The target is a glyoxalase/fosfomycin resistance/dioxygenase domain-containing protein from Paenibacillaceae.

Target sequence: MKRRKTKPQFVISRQSFFVSEHERTLRYYGNLGFSCDESFGFVHRDGFEIIIHETKNTSDIRPNYPSHGQDALDIFSMVNGVESLYEEFKSKGAEFRYQLRITEYGMKEFAIQDPDGYSIGFGESLND

Starting antibody Fv, with the heavy and light chains each numbered sequentially: VH: QVQLVQSGAEVKKPGASVKVSCKASGYTFTFYAISWVRQAPGQGLEWMGWIHPGRGQTNYAQKLQGRVTMTTDTSTSTAYMELRSLRSDDTAVYYCARIKGSRSKRFDLWGRGTLVTVSS VL: DIQMTQSPSSVSASVGDRVTITCRASQGIDDKLAWYQQKPGKAPKLLIYAADSLQSGVPSRFSGSGSGTDFTLTISSLQPEDFATYYCQQSGSDPYTFGGGTKVEIK

The two are predicted to dock like this:
């Protein structure tokens, strides 16, 4: 039984984004209170983490909105305290794709948009 | 002003250890990994490894595994490189350099270098 | 490890000459290649990153090209301050390795 075999498990999943201006993107998220990393491109806060890669090729920058409809997001993050997070991001100058709202599927959520058009939703379940 | 300031030259005997410091100023220390690169007299550049103060991770060149330890002190924005069991072929100028870029990494900021001389 | 083969090892040139330095990676590294200039007794200075992107503050007579395995640094009109040793560096994989250097000397 002591044969080192670690049972495989998923630890974290990260979305990777290509962006046109690495410093601009990291400054945007940094101003919103995310921890940023210029050497590896991580943007993280609590359990949220994405990877930002620079590109010279604009065709690598492919946000789902608007090409995939009005409800398209590139990431959605479940959070606790979504109202407080919304007010924090609002006070820090976030660009909103949509304001805080309650959905038919029982979520309170909002979405921000970064400088390359990537959309990130943040939500909290009302069913609890 | 954005800079990396290194500790002064050292003379060591074979078998000893050396610890070189690299103090960062003018930028957010925890946002960048620091690489250590050495250059023996008249030779090219040899990458030794990096340490990321914000993420607490290290990566050492395999050739130096077991002999090198890289640490940071975020309260003083200082990176350290310790090389143990010194040999005469460890005589070199040791540079610290800041790593920039998530995909195409480069060393955009360098310290002036620290000469470590290993002789009997 | 990715080996970087840099050529020539030295070149003699005059002020005003066009100088071309090449670097070959042992494996494909996309555009993950940087170029540095080093003068005697000084730290290296970044010139080019991502194969062809000019670092801020570097004169436009320096340019880079290439992708995959073959890369070129060009100095379009050599100036007195350009006599130095030049190194390429790959970041395609750890460990980040350097070429052996090209010394540009006065003819």
């Amino acid at each position: 039984m002591k044969r080192r075999k670690t049972k495989p498990q998923f630890v974290i999943s990260r979305q990777s984004f290509f962006v046109s201006e690495h410093e601009r993107t990291l400054r945007y998220y940094g101003n919103l209170g995310f921890s940023c990393d210029e050497s590896f491109g991580f943007v993280h806060r609590d359990g949220f983490e994405i990877i930002i890669h620079e590109t010279k090729n604009t065709s690598d920058i492919r946000p789902n909105y608007p090409s995939h409809g009005q409800d398209a997001l590139d990431i959605f993050s479940m959070v606790n305290g979504v109202e407080s997070l919304y007010e924090e991001f609002k006070s820090k100058g976030a660009e909103f794709r949509y304001q805080l709202r309650i959905t038919e599927y029982g979520m309170k959520e909002f979405a921000i948009q970064d400088p390359d058009g990537y959309s990130i939703g943040f939500g909290e379940s009302l069913n609890d | 002003q954005v800079q990396l300031v290194q500790s002064g030259a050292e003379v060591k005997k074979p078998g000893a250890s050396v610890k070189v410091s690299c103090k960062a100023s003018g930028y957010t220390f925890t946002f960048y990994a620091i690489s250590w690169v050495r250059q023996a007299p008249g030779q090219g550049l040899e990458w030794m490894g990096w340490i990321h103060p914000g993420r607490g991770q290290t990566n050492y060149a395999q050739k130096l595994q077991g002999r090198v330890t890289m640490t940071t002190d975020t309260s003083t924005s200082t990176a350290y490189m310790e090389l143990r069991s010194l040999r005469s072929d460890d005589t070199a100028v040791y540079y610290c350099a800041r790593i920039k870029g998530s995909r195409s990494k480069r060393f955009d900021l360098w310290g002036r270098g620290t000469l470590v001389t290993v002789s009997s | 490890d990715i080996q970087m083969t840099q050529s020539p090892s030295s070149v003699s040139a005059s002020v005003g000459d066009r100088v071309t330095i090449t670097c070959r990676a042992s494996q494909g590294i996309d555009d993950k290649l940087a170029w540095y200039q080093q003068k005697p007794g000084k730290a290296p200075k970044l010139l080019i990153y991502a194969a062809d992107s000019l670092q801020s503050g570097v004169p436009s007579r320096f340019s880079g090209s290439g992708s995959g395995t073959d890369f070129t640094l060009t100095i379009s009109s050599l100036q007195p301050e350009d006599f130095a040793t030049y190194y390429c560096q790959q970041s395609g994989s750890d460990p980040y390795t350097f070429g052996g250097g090209t010394k540009v000397e006065i003819k």

Nothing here has been measured: every structure and every effect on binding is a computed prediction.

Step 1 pairs heavy Y32M with light D52Q. Heavy Y32, in CDR-H1, rests against target E38, and light D52, in CDR-L2, forms a salt bridge with target K56. Where does this variant stand relative to the starting design, our first baseline?

Result: Behind it in predicted binding, so the baseline stays. The model cannot place the variant with confidence. Losing the aromatic ring, the negative charge or both could be responsible, and this step cannot separate them.

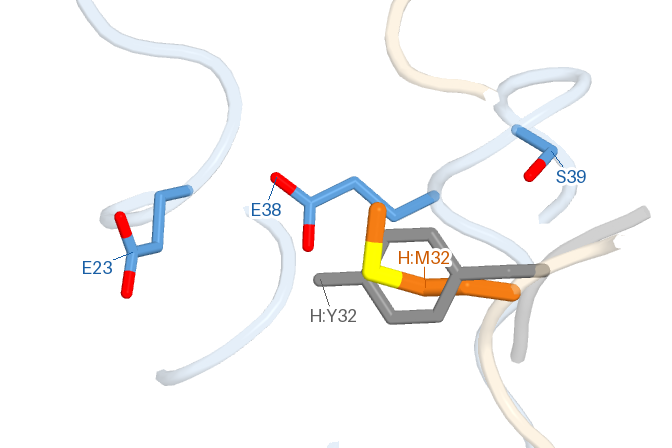
Heavy Y32M near target E23, E38 and S39, with the old side chain in gray, the new one in orange and target residues in blue. These views use one predicted model apiece and draw its polar contacts as dashes; the text goes by what most predictions agree on, which may be fewer bonds.

Step 2 tries heavy F31M. The phenylalanine, also in CDR-H1, lies against target C36, while its backbone hydrogen bonds to the backbone of target E38. Is the variant a stronger or weaker binder than the baseline?

Result: Predicted to be stronger, and heavy F31M joins the baseline. Methionine keeps both interactions, and heavy S102 now leans on target H22. A flexible nonpolar chain may fit beside the cysteine more easily than a rigid ring, though the local contacts look much the same.

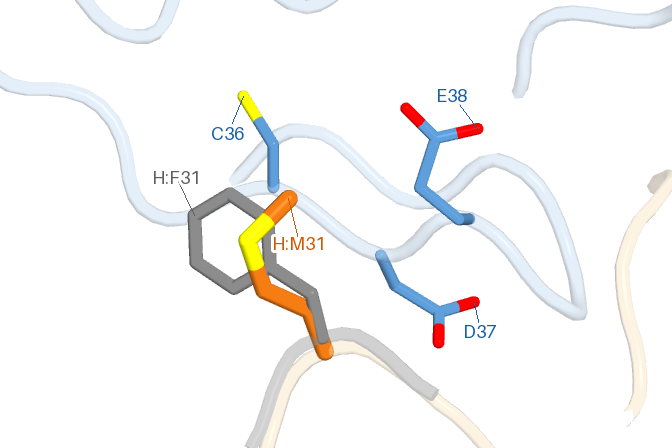
Heavy F31M beside target C36, D37 and E38.

Step 3 makes heavy K105V in CDR-H3. The lysine hydrogen bonds to the backbone of target S39 and lies along target F40. Does the variant bind more tightly than the baseline?

Result: No, less tightly according to the model, and the mutation is set aside. Valine cannot make that hydrogen bond and only grazes F40. Heavy M31, I99 and R103 pick up contacts with target E38, F40 and F18 respectively, but heavy S102 loses its hydrogen bonds to target H22 and E54. In this setting, the new packing apparently fails to cover the polar losses.

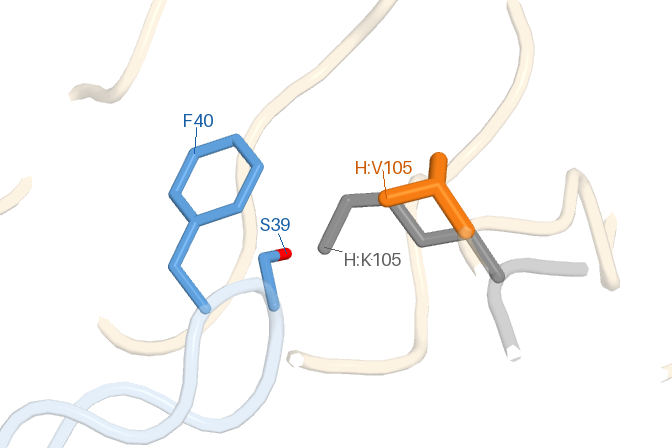
Heavy K105V with target S39 and F40.

Step 4 turns to heavy R106A, at a CDR-H3 arginine that forms a salt bridge with target E54. Is this bad news for binding?

Result: No, the prediction is good news, and heavy R106A is carried forward. Alanine makes no lasting contact with the target. Heavy R103 now settles against E54, heavy M31 against target E38 and heavy R55 against target D37, while heavy S102 loosens from target H22 and F40. Exposed salt bridges often contribute little because water competes for both charges, and removing this arginine may let the loop seat itself better.

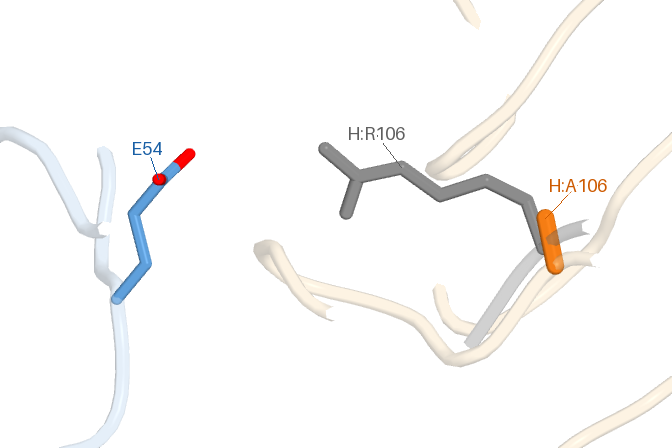
Heavy R106A and target E54.

Step 5 is heavy G101P. This CDR-H3 glycine uses its backbone to hydrogen bond with target H22 and with the backbone of target E38. Is the variant a gain or a loss?

Result: Seemingly a large loss in predicted binding, and glycine stays. No reliable bound arrangement emerges. Proline has no backbone NH to donate and restricts the chain's shape, so it probably suits a closely fitted stretch of backbone poorly.

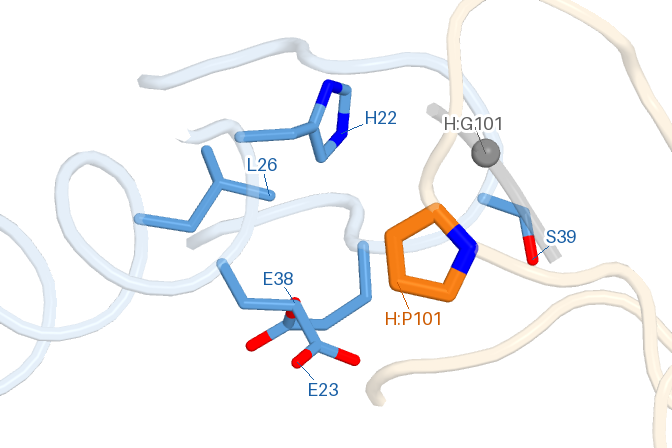
Heavy G101P among target H22, E23, L26, E38 and S39.

Step 6 combines heavy K105V with light D94E. In the current baseline, heavy K105 touches target S39 and F40, while light D94, in CDR-L3, has no persistent target contact. Is binding up, down or flat?

Result: Up in the prediction, and both mutations enter the baseline. Valine sits against F40, a natural nonpolar partner, light E94 still makes no lasting contact, and heavy R103 loses a salt bridge with target E54.

The same valine fell behind in step 3, but heavy R106A has arrived since, and the lysine being replaced no longer hydrogen bonds to S39. It may therefore be cheaper to give up. Light D94E could also act indirectly, so neither mutation can take the credit alone.

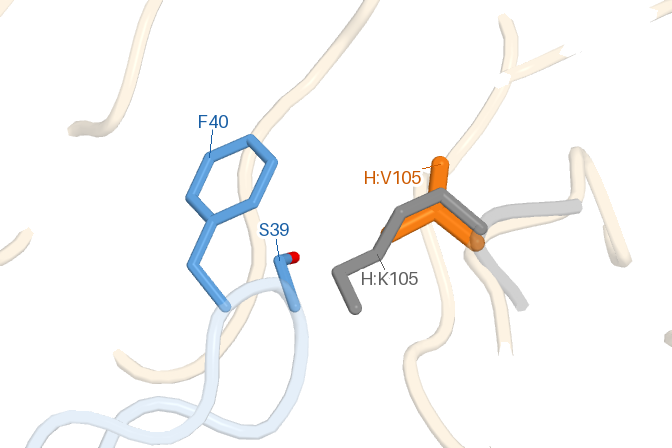
Heavy K105V next to target S39 and F40.

Step 7 brings heavy I99A and light Y96V. Heavy I99, in CDR-H3, presses against target S39 and F40 and hydrogen bonds to S39 through its backbone. Light Y96, in CDR-L3, just brushes F40. Where does the pair stand against the baseline?

Result: Far behind in modelled binding, so neither is kept. The model finds no convincing complex. Both mutations shrink side chains around F40 and may leave its ring poorly enclosed, though their separate shares are unknown.

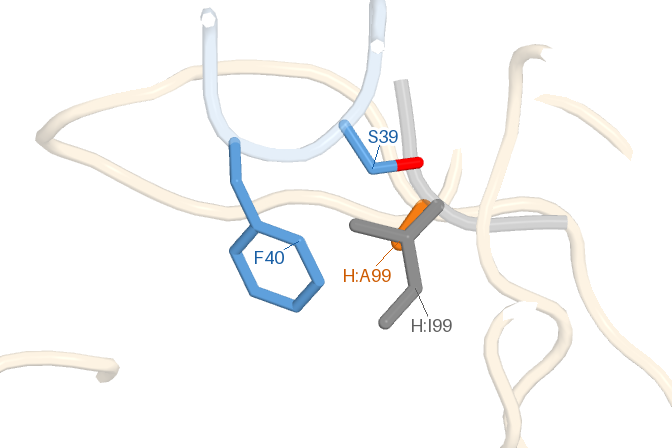
Heavy I99A with target S39 and F40.

Step 8 changes that isoleucine alone, with heavy I99S, putting a small polar side chain at the contact with target S39 and F40. Is the variant stronger or weaker?

Result: Much weaker by prediction, and the baseline holds. Again the binding position is uncertain. This time the loss belongs to heavy position 99, and it agrees with step 7: serine and alanine can both offer a backbone hydrogen bond, so the missing ingredient is probably isoleucine's nonpolar bulk.

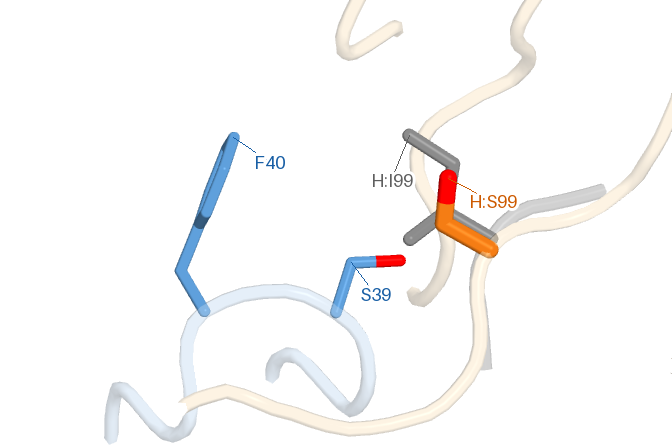
Heavy I99S beside target S39 and F40.

Step 9 adds a methyl group with heavy S102T. By now this CDR-H3 serine makes only glancing contact with target H22 and E54. Does the variant bind more tightly?

Result: No, it is expected to bind less tightly, and serine remains. Threonine does fit against H22, and heavy R103 regains its salt bridge with E54, but heavy K100 no longer rests against target E23. The branched side chain may nudge the loop, trading a useful contact for less valuable ones.

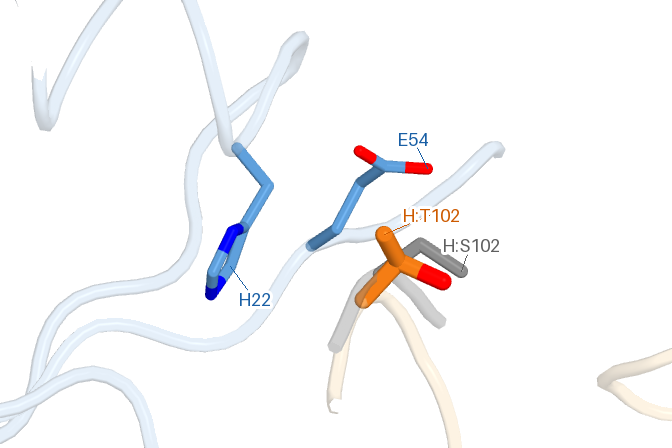
Heavy S102T with target H22 and E54.

Step 10 tests heavy R103Q. This CDR-H3 arginine stretches along target E54, T55 and K56, with its positive charge close to that of K56. Is the mutation bad news?

Result: Yes, very bad news for predicted binding, and it is dropped. The model cannot settle on a placement. Glutamine removes the like-charge pairing, but it is also shorter and lacks arginine's attraction to E54. Those features likely matter more than any repulsion from K56.

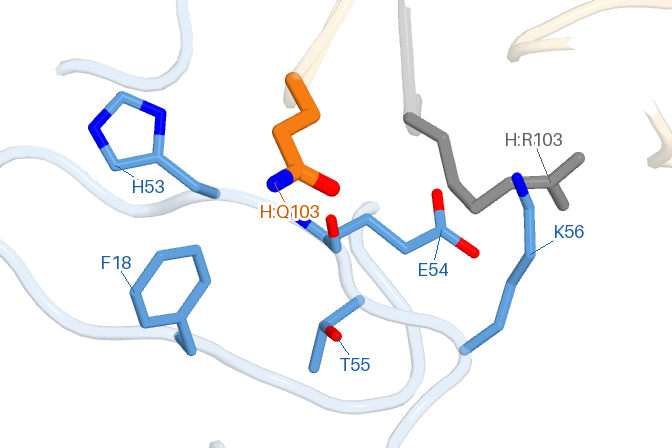
Heavy R103Q near target F18, H53, E54, T55 and K56.

Step 11 returns to the CDR-H3 glycine with heavy G101D. In this baseline, its backbone is hydrogen bonded to the backbone of target E38. Gain or loss?

Result: Seemingly a heavy loss in computed binding, leaving the baseline unchanged. There is no dependable complex to inspect. Aspartate brings negative charge toward E38, but neutral proline also fared badly, so the simpler inference is that this position needs glycine's small size or flexibility.

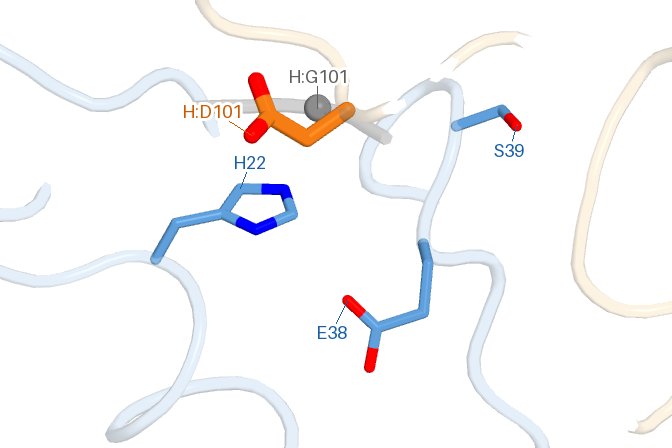
Heavy G101D near target H22, E38 and S39.

Step 12 makes heavy W50I in CDR-H2, where the tryptophan lies against target F40. Up, down or flat?

Result: Sharply down in the model, so tryptophan is retained. The variant has no well-defined position on the target. Isoleucine is hydrophobic too, which suggests that F40 needs the reach or broad aromatic face of the larger side chain.

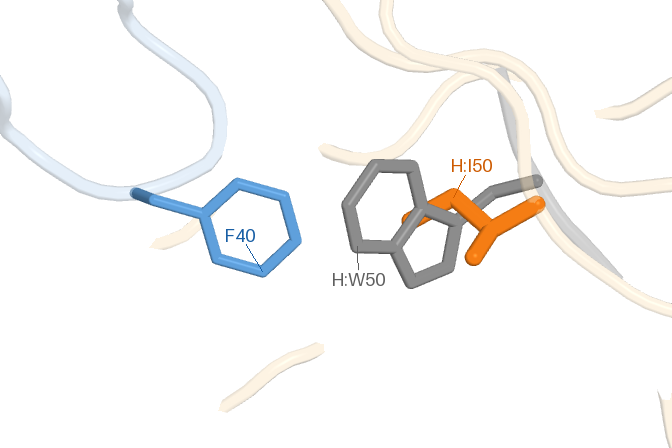
Heavy W50I and target F40.

Step 13 couples heavy H52N with heavy K100H. Heavy H52, in CDR-H2, hydrogen bonds to target D37 and nestles against D37 and F40. Heavy K100, in CDR-H3, lies along target E23 and forms salt bridges with E23 and E38. Where does this variant stand?

Result: Far behind the baseline in predicted binding, and both mutations are discarded. Asparagine keeps the hydrogen bond but loses the packing. The new histidine only skims target E23, E38 and S39, and the salt bridges are gone, as might be expected of a shorter, mostly neutral residue. Heavy R103 recovers its bridge to target E54, evidently without compensating. Either mutation could account for much of the drop.

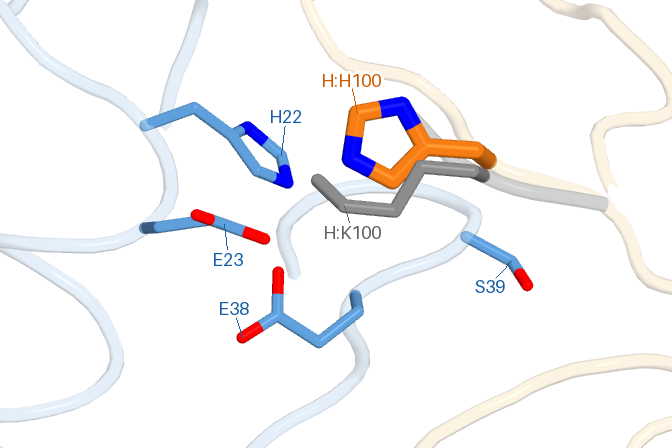
Heavy K100H among target H22, E23, E38 and S39.

Step 14 joins heavy G101S with heavy V105F. The glycine pairs with the backbone of target E38, and the valine contacts target F40. Stronger or weaker than the baseline?

Result: Predicted to be much weaker, and neither mutation is adopted. The model offers no trustworthy binding mode. The outcome fits the other replacements of heavy G101, but phenylalanine might also crowd F40, and the two effects cannot be separated.

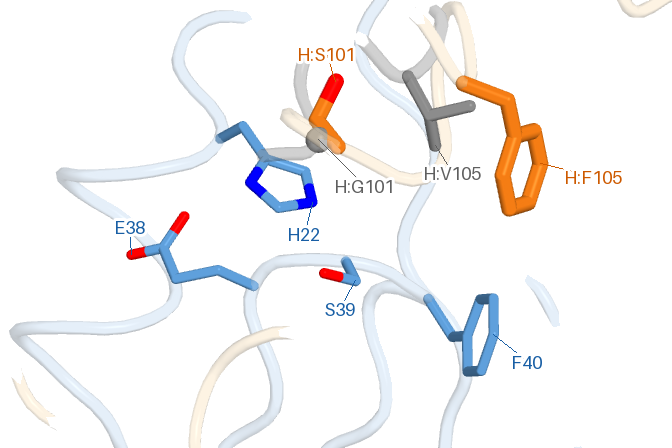
Heavy G101S and heavy V105F with target H22, E38, S39 and F40.

The best design overall is the baseline from step 6, carrying heavy F31M, K105V and R106A plus light D94E. Its predicted binding is far better than that of the starting design, and the modelled interface is moderately confident.

Final sequences: VH: QVQLVQSGAEVKKPGASVKVSCKASGYTFTMYAISWVRQAPGQGLEWMGWIHPGRGQTNYAQKLQGRVTMTTDTSTSTAYMELRSLRSDDTAVYYCARIKGSRSVAFDLWGRGTLVTVSS VL: DIQMTQSPSSVSASVGDRVTITCRASQGIDDKLAWYQQKPGKAPKLLIYAADSLQSGVPSRFSGSGSGTDFTLTISSLQPEDFATYYCQQSGSEPYTFGGGTKVEIK

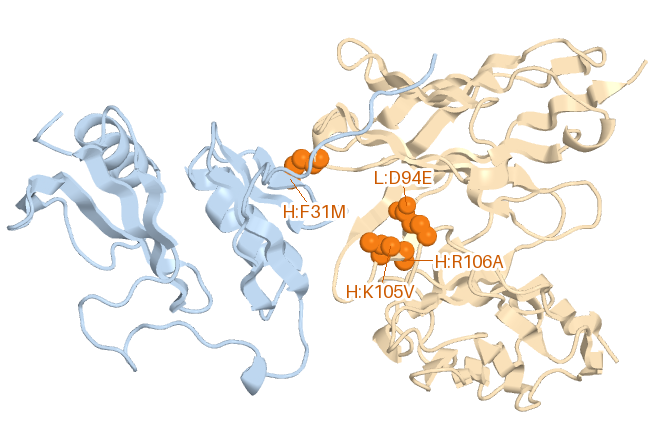
The whole final complex, with the target in pale blue, the binder in pale orange and side chains that differ from the start as orange spheres.

The predictions favor a binder built around the target's loop at E38, S39 and F40. Heavy M31, A33, I99 and G101 hold this loop through backbone hydrogen bonds, and glycine is preferred at heavy 101. Target F40 wants substantial nonpolar neighbors, especially tryptophan at heavy 50 and isoleucine at heavy 99, with heavy H52 and V105 alongside. Next to target C36, methionine does better than phenylalanine at heavy 31.

Around that center, the favored design meets target E23 and E38 with heavy K100, target E49 with heavy R55, and target K56 with light D52, although none of these was mutated alone. A long, positive arginine is preferred at heavy 103 along target E54 to K56, whereas alanine does better than arginine at heavy 106. The predictions argue against shrinking heavy W50 or I99, adding bulk at heavy G101 or S102, and judging a mutation by a single salt bridge gained or lost.